An arginine on a helix sits in the middle of this binding site, within reach of both chains of an antibody Fv. It belongs to the target, a MarR family EPS-associated transcriptional regulator from Pseudomonadota.

Target sequence: MPPPDELDLHLLRELSADPATSQRSLARRLGVSVGRINFCLRALADKGWIKASNFRRSDHKWAYAYLMTPTGVEQKLRLTRAFLQRKTLEYDRLTAELANLRREVAELPANERE

Starting binder: VH: QVQLQQSGPRLVRPSQTLSLTCAISGDSISAVEYSWSWIRQSPSRGLEWLGRTLLGFIQENDYAVSVKSRITVNPDTSRNQFTLQLNSVTPEDTALYYCARNIIDEEAFDIWGQGTLVTVSS VL: QSALTQPASVSGSPGQSITISCTGTSSNIGYSDYVSWYQQHPDKAPKVLLYEVSKRPSGVSSRFSGSKSGNTASLTISGLQAEDQADYHCSSVDSDELWVFGGGTKLTVL

Every structure and every effect on binding described here comes from computation, and none has been measured. Numbering runs sequentially along each chain, without an antibody scheme, and the central arginine is target Arg24. Each step makes one or two swaps in the incumbent, the best design so far, and is judged against it.

## Step 1: Heavy-chain 31 and 35

If heavy-chain Ala31 to Asn and Ser35 to Asp go into CDR-H1, is the complex more or less stable?

Prediction: More stable in the model, and both swaps are carried forward. Ser35 has no steady target contact, whereas Asp35 forms a salt bridge with target Arg24. Heavy-chain Glu107 gains a bridge to target Arg28, while light-chain Glu97 trades its bridge and backbone hydrogen bond to Arg24 for simple packing. Position 31 makes no lasting contact either way, so the new charge pair is the likelier cause, though it is not tested alone.

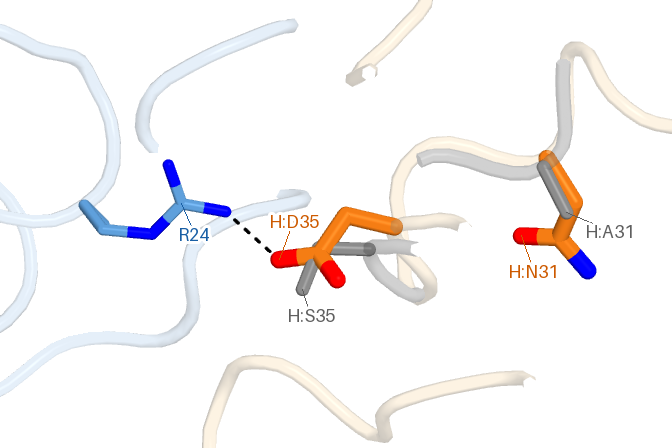
Heavy-chain Ser35 to Asp and Ala31 to Asn with target Arg24, showing old side chains in gray, new ones in orange and the target in blue. Throughout, dashed lines are the polar contacts of just the one model drawn; the text goes by what most predictions agree on, which may be fewer bonds.

## Step 2: Heavy-chain 56 and 107

Does a variant with heavy-chain Gly56 to His and Glu107 to Gln bind better or worse than the incumbent?

Prediction: Far worse; computed binding drops sharply. Gly56 in CDR-H2 grazes target Gln23, Asn38 and Arg42, and Glu107 in CDR-H3 pairs with target Arg24 and Arg28. Histidine may crowd a tight spot, and glutamine lacks the charge for salt bridges. The variant cannot be placed reliably, so both explanations remain inferences.

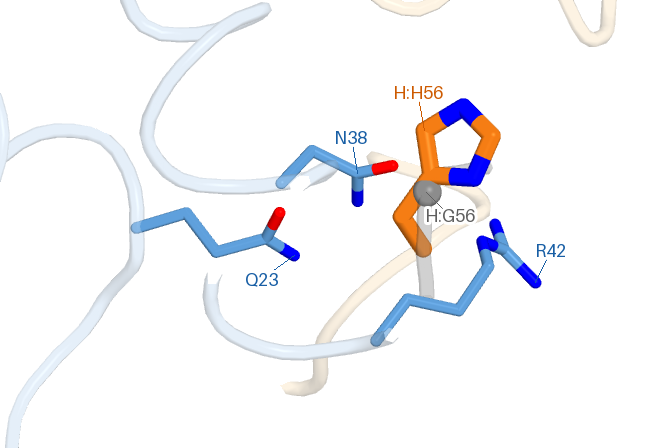
Heavy-chain Gly56 to His, laid onto the earlier pose, with target Gln23, Asn38 and Arg42.

## Step 3: Heavy-chain 32 and 104

What would you expect heavy-chain Val32 to Gly and Ile104 to Met to do to binding strength, if anything?

Prediction: Probably weaken it greatly. Val32 in CDR-H1 rests against target Asn38, and Ile104 in CDR-H3 against target Val34. Glycine removes a side chain and methionine replaces a branched one with a flexible one, which may loosen both contacts. No trustworthy pose emerges to show which matters more.

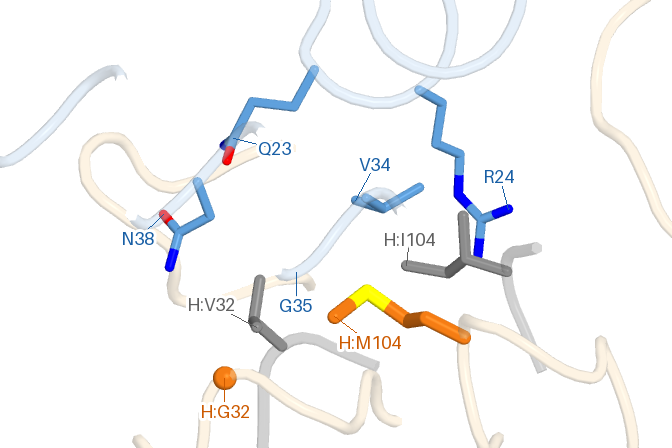
Heavy-chain Ile104 to Met and Val32 to Gly, with target Arg24, Val34 and Asn38.

## Step 4: Heavy-chain 58

Can the heavy-chain Ile58 to Ser variant out-bind the incumbent?

Prediction: No, it is expected to fall short. Ile58 in CDR-H2 lies against target Ala52, Tyr64 and Tyr66, a largely hydrophobic patch on the strands. Ser58 offers only a backbone hydrogen bond to target Gln23. The pose shifts, and heavy-chain Asp62 loses its salt bridge to target Arg24. Serine seems too small and polar to cover the patch.

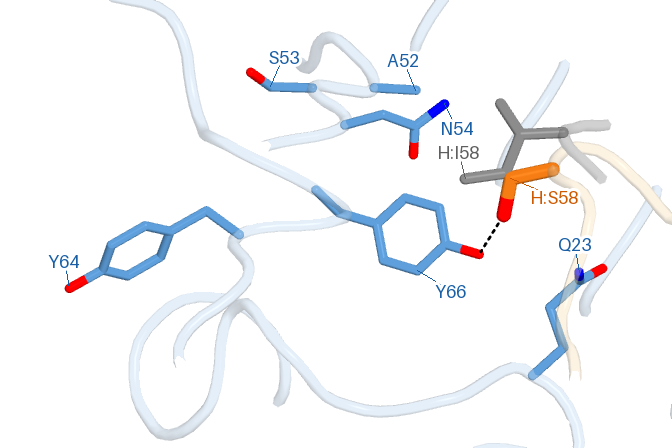
Heavy-chain Ile58 to Ser, with target Gln23, Ala52, Tyr64 and Tyr66.

## Step 5: Heavy-chain 33 and 60

With heavy-chain Glu33 to Leu and Glu60 to Ser, does the complex become more or less stable?

Prediction: Far less stable, as computed. Glu33 in CDR-H1 only brushes target Val34. Glu60 in CDR-H2 has much more to lose: it nestles against target Ser22, Gln23 and Tyr64, and hydrogen-bonds to target Tyr66 and to the backbone and side chain of Gln23. Serine is probably too short to reach these partners, although the variant has no dependable pose and the swaps are not separated.

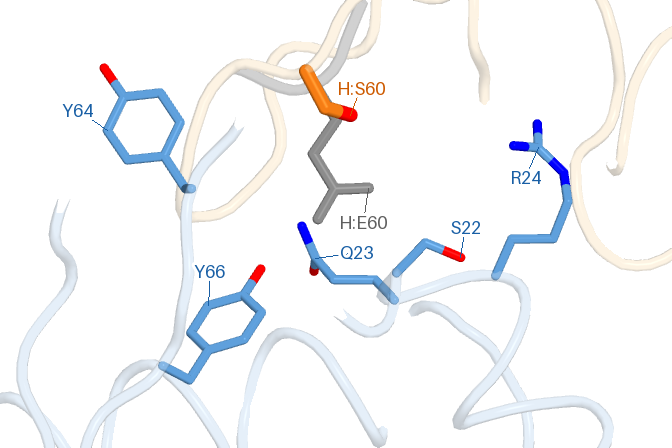
Heavy-chain Glu60 to Ser, with target Ser22, Gln23, Tyr64 and Tyr66.

## Step 6: Heavy-chain 60

Does a variant with heavy-chain Glu60 to Leu alone bind better or worse than the incumbent?

Prediction: Far worse; modelled binding falls steeply, and no convincing pose remains. Leucine has roughly the bulk of glutamate, but its side chain cannot hydrogen-bond to target Gln23 or Tyr66. This single swap suggests that filling the space is not enough and that the polar tip matters.

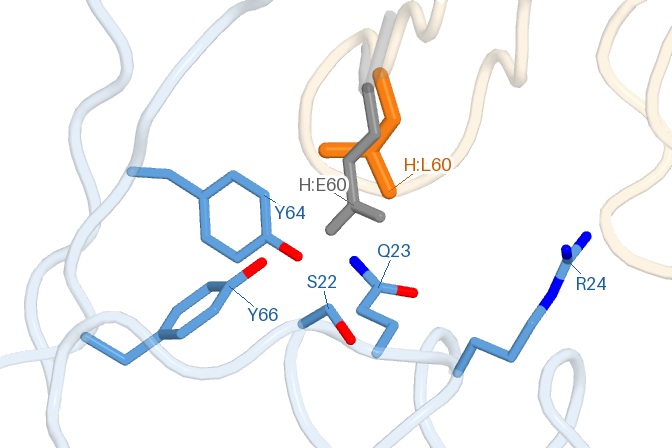
Heavy-chain Glu60 to Leu, with target Ser22, Gln23, Tyr64 and Tyr66.

## Step 7: Heavy-chain 108 and light-chain 96

What, if anything, should heavy-chain Ala108 to Lys and light-chain Asp96 to Asn do to binding?

Prediction: Probably strengthen it, and both swaps join the incumbent. Neither position, in CDR-H3 and CDR-L3 respectively, holds a steady target contact before or after. Elsewhere, heavy-chain Gly56 gains a backbone hydrogen bond to target Arg42, while heavy-chain Asn61 loses one to target Tyr64. The contacts do not clearly explain the gain.

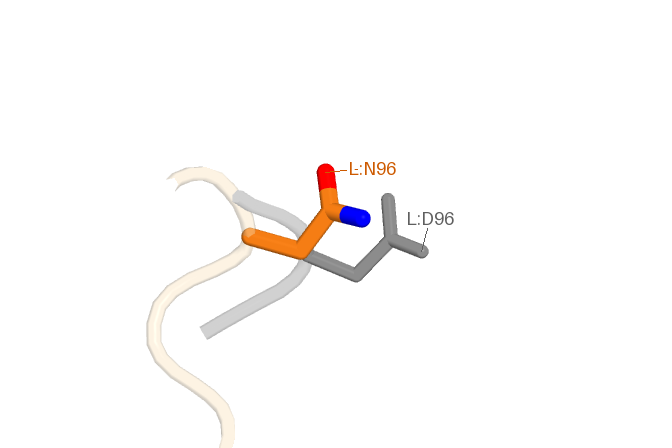
Light-chain Asp96 to Asn, with no target residue close enough to draw.

## Step 8: Heavy-chain 104

Can heavy-chain Ile104 to Glu give a tighter binder than the incumbent?

Prediction: No, its computed binding falls short. Glu104 keeps isoleucine's contact with target Val34 and adds packing and a salt bridge with target Arg24. That looks attractive, but holding a charge beside a nonpolar valine may cost more than the bridge repays, especially as Arg24 already has an acidic partner.

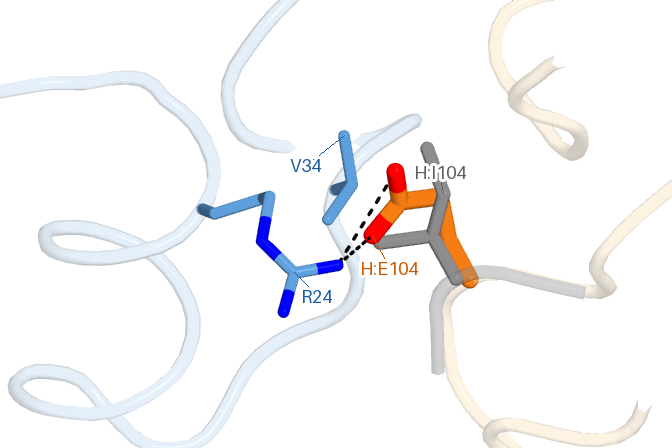
Heavy-chain Ile104 to Glu, with target Arg24 and Val34.

## Step 9: Heavy-chain 54

If heavy-chain Leu54 to Tyr goes into CDR-H2, is the complex more or less stable?

Prediction: More stable in the model, making this the new incumbent. Leucine hardly reaches target Gln23. Tyrosine lies against it and hydrogen-bonds to target Asn38, so a ring with a polar tip appears to suit these amide side chains. The gain comes despite losses elsewhere, including the hydrogen bond from heavy-chain Glu60 to target Tyr66.

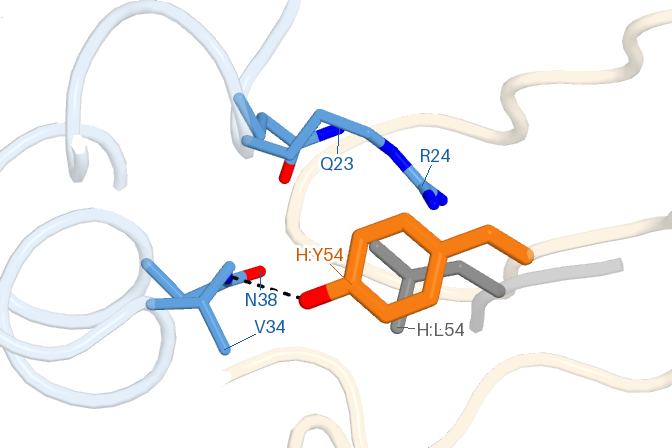
Heavy-chain Leu54 to Tyr, with target Gln23, Arg24, Val34 and Asn38.

## Step 10: Heavy-chain 102

Does the heavy-chain Asn102 to Glu variant bind better or worse than the incumbent?

Prediction: Neither; predicted binding is about the same, and the incumbent stays. Both side chains at this CDR-H3 position merely skim target Arg24. The added charge forms no salt bridge, which may be why it earns nothing.

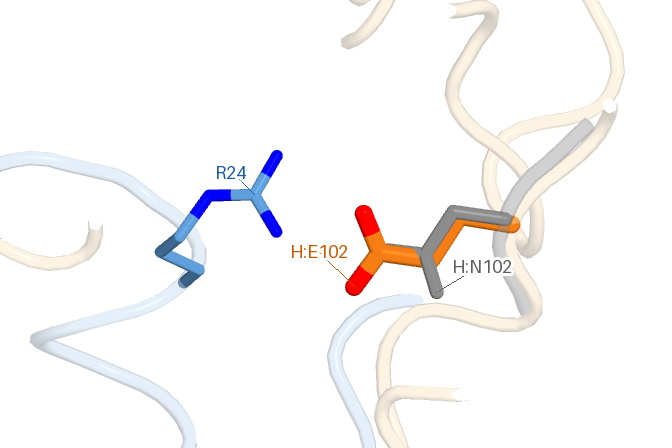
Heavy-chain Asn102 to Glu, with target Arg24.

## Step 11: Heavy-chain 32 and 54

How would you expect heavy-chain Val32 to Ala and Tyr54 to Leu to affect binding?

Prediction: They probably weaken it. Ala32 still touches target Asn38, as valine does, but Leu54 gives up tyrosine's contact with target Gln23 and its hydrogen bond to Asn38. Step 9 points to the lost tyrosine as a cause, while alanine's share is unknown.

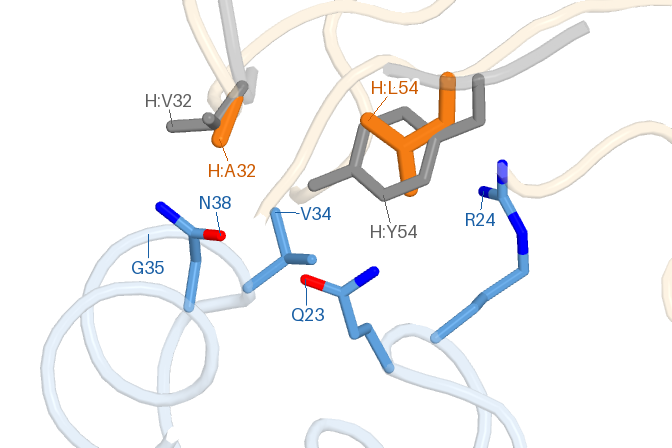
Heavy-chain Val32 to Ala and Tyr54 to Leu, with target Gln23, Val34 and Asn38.

## Step 12: Heavy-chain 58 and 102

Can a variant with heavy-chain Ile58 to Val and Asn102 to Asp out-bind the incumbent?

Prediction: No, it ties in the model and is not kept. Val58 preserves what isoleucine now provides, contact with target Tyr64 and a backbone hydrogen bond to target Gln23. Asp102, like asparagine, stays at the fringe of target Arg24. Set beside serine in step 4, this suggests that position 58 can shrink a little if it stays hydrophobic.

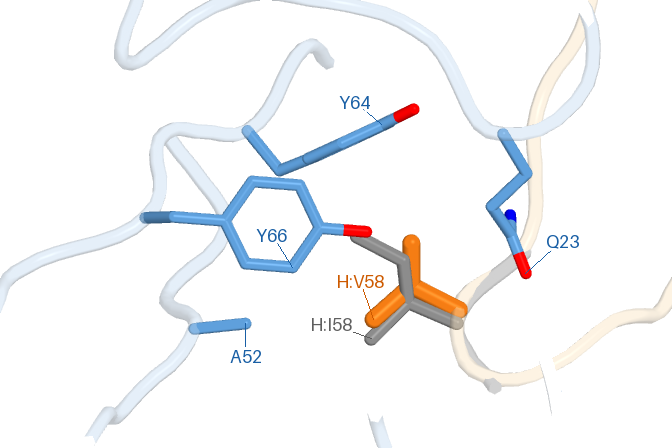
Heavy-chain Ile58 to Val, with target Gln23, Ala52, Tyr64 and Tyr66.

## Step 13: Heavy-chain 54 and 60

Would heavy-chain Tyr54 to Ile and Glu60 to Tyr make the complex more or less stable?

Prediction: Less stable, as computed. Ile54 loses the contacts with target Gln23 and Asn38 and only grazes target Arg24. Tyr60 leans on target Tyr64 but abandons glutamate's hydrogen bonds to Gln23, and the backbones of heavy-chain Phe57 and Ile58 lose theirs too. A loosened hold on Gln23 is a plausible cause, to which either swap could contribute.

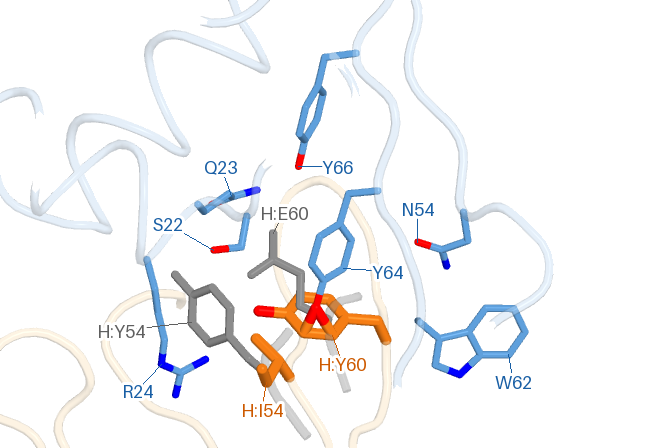
Heavy-chain Glu60 to Tyr and Tyr54 to Ile, with target Ser22, Gln23, Arg24 and Tyr64.

## Step 14: Heavy-chain 104

Suppose you are deciding whether to order the heavy-chain Ile104 to Val variant. Does it bind the target better or worse than the incumbent?

Prediction: Neither; modelled binding is about the same, so isoleucine stays. Valine keeps the packing against target Arg24 and Val34 and the backbone hydrogen bond to target Arg28. Isoleucine's extra carbon appears dispensable here.

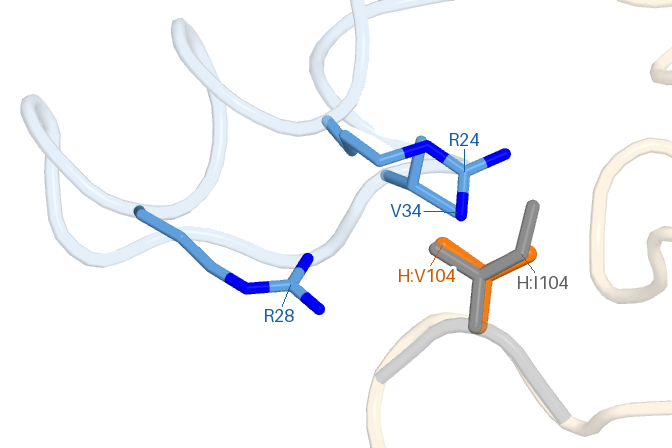
Heavy-chain Ile104 to Val, with target Arg24, Arg28 and Val34.

## Step 15: Heavy-chain 57 and 104

What would you expect heavy-chain Phe57 to Asp and Ile104 to Phe to do to binding strength?

Prediction: Probably weaken it. Phe57 in CDR-H2 sits among target Leu41, Arg42, Ala45 and Tyr66. Asp57 trades that packing for hydrogen bonds with target Gln23, Tyr64 and Tyr66. The pose shifts, and heavy-chain Tyr54 loses its hold on target Gln23 and Asn38. Phe104 keeps isoleucine's contacts and also presses on target Arg28, so the missing ring at 57 is the likelier cause, though neither swap is isolated.

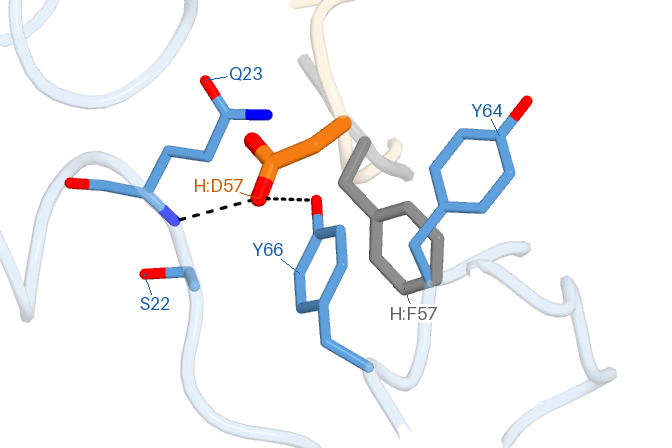
Heavy-chain Phe57 to Asp, the old binder laid onto the new pose, with target Ser22, Gln23, Tyr64 and Tyr66.

## What the predictions favor

The best design is the incumbent from step 9, carrying heavy-chain Asn31, Asp35, Tyr54 and Lys108 with light-chain Asn96. Its predicted binding is far better than that of the start, and its interface is modelled with moderate confidence.

Final binder: VH: QVQLQQSGPRLVRPSQTLSLTCAISGDSISNVEYDWSWIRQSPSRGLEWLGRTYLGFIQENDYAVSVKSRITVNPDTSRNQFTLQLNSVTPEDTALYYCARNIIDEEKFDIWGQGTLVTVSS VL: QSALTQPASVSGSPGQSITISCTGTSSNIGYSDYVSWYQQHPDKAPKVLLYEVSKRPSGVSSRFSGSKSGNTASLTISGLQAEDQADYHCSSVDSNELWVFGGGTKLTVL

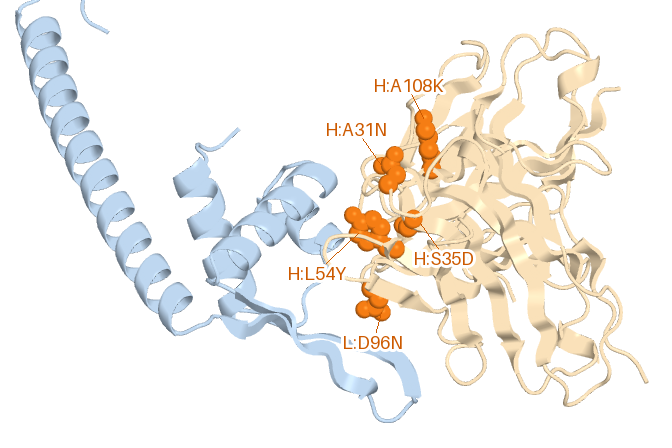
The whole final complex, with the target in pale blue, the binder in pale orange and side chains that differ from the start as orange spheres.

CDR-H2 carries much of the interface. Around target Gln23, the predictions favor glutamate at heavy-chain 60 and tyrosine at heavy-chain 54, which also reaches target Asn38. They favor hydrophobic side chains in between: isoleucine or valine at heavy-chain 58 against target Tyr64 and, less certainly, phenylalanine at heavy-chain 57 against target Leu41, Ala45 and Tyr66.

Target Arg24 and Arg28 appear to want well-placed acids, supplied by heavy-chain Asp35, Asp105 and Glu107. Charge alone is not enough, since an acid brings no predicted gain at heavy-chain 102 and a loss at heavy-chain 104, where isoleucine or valine suits target Val34. The predictions also argue against leucine at heavy-chain 60, serine at 58 and giving up the tyrosine at 54. On the weaker evidence of paired swaps, they favor keeping heavy-chain Gly56 small, Glu107 charged and a side chain at position 32.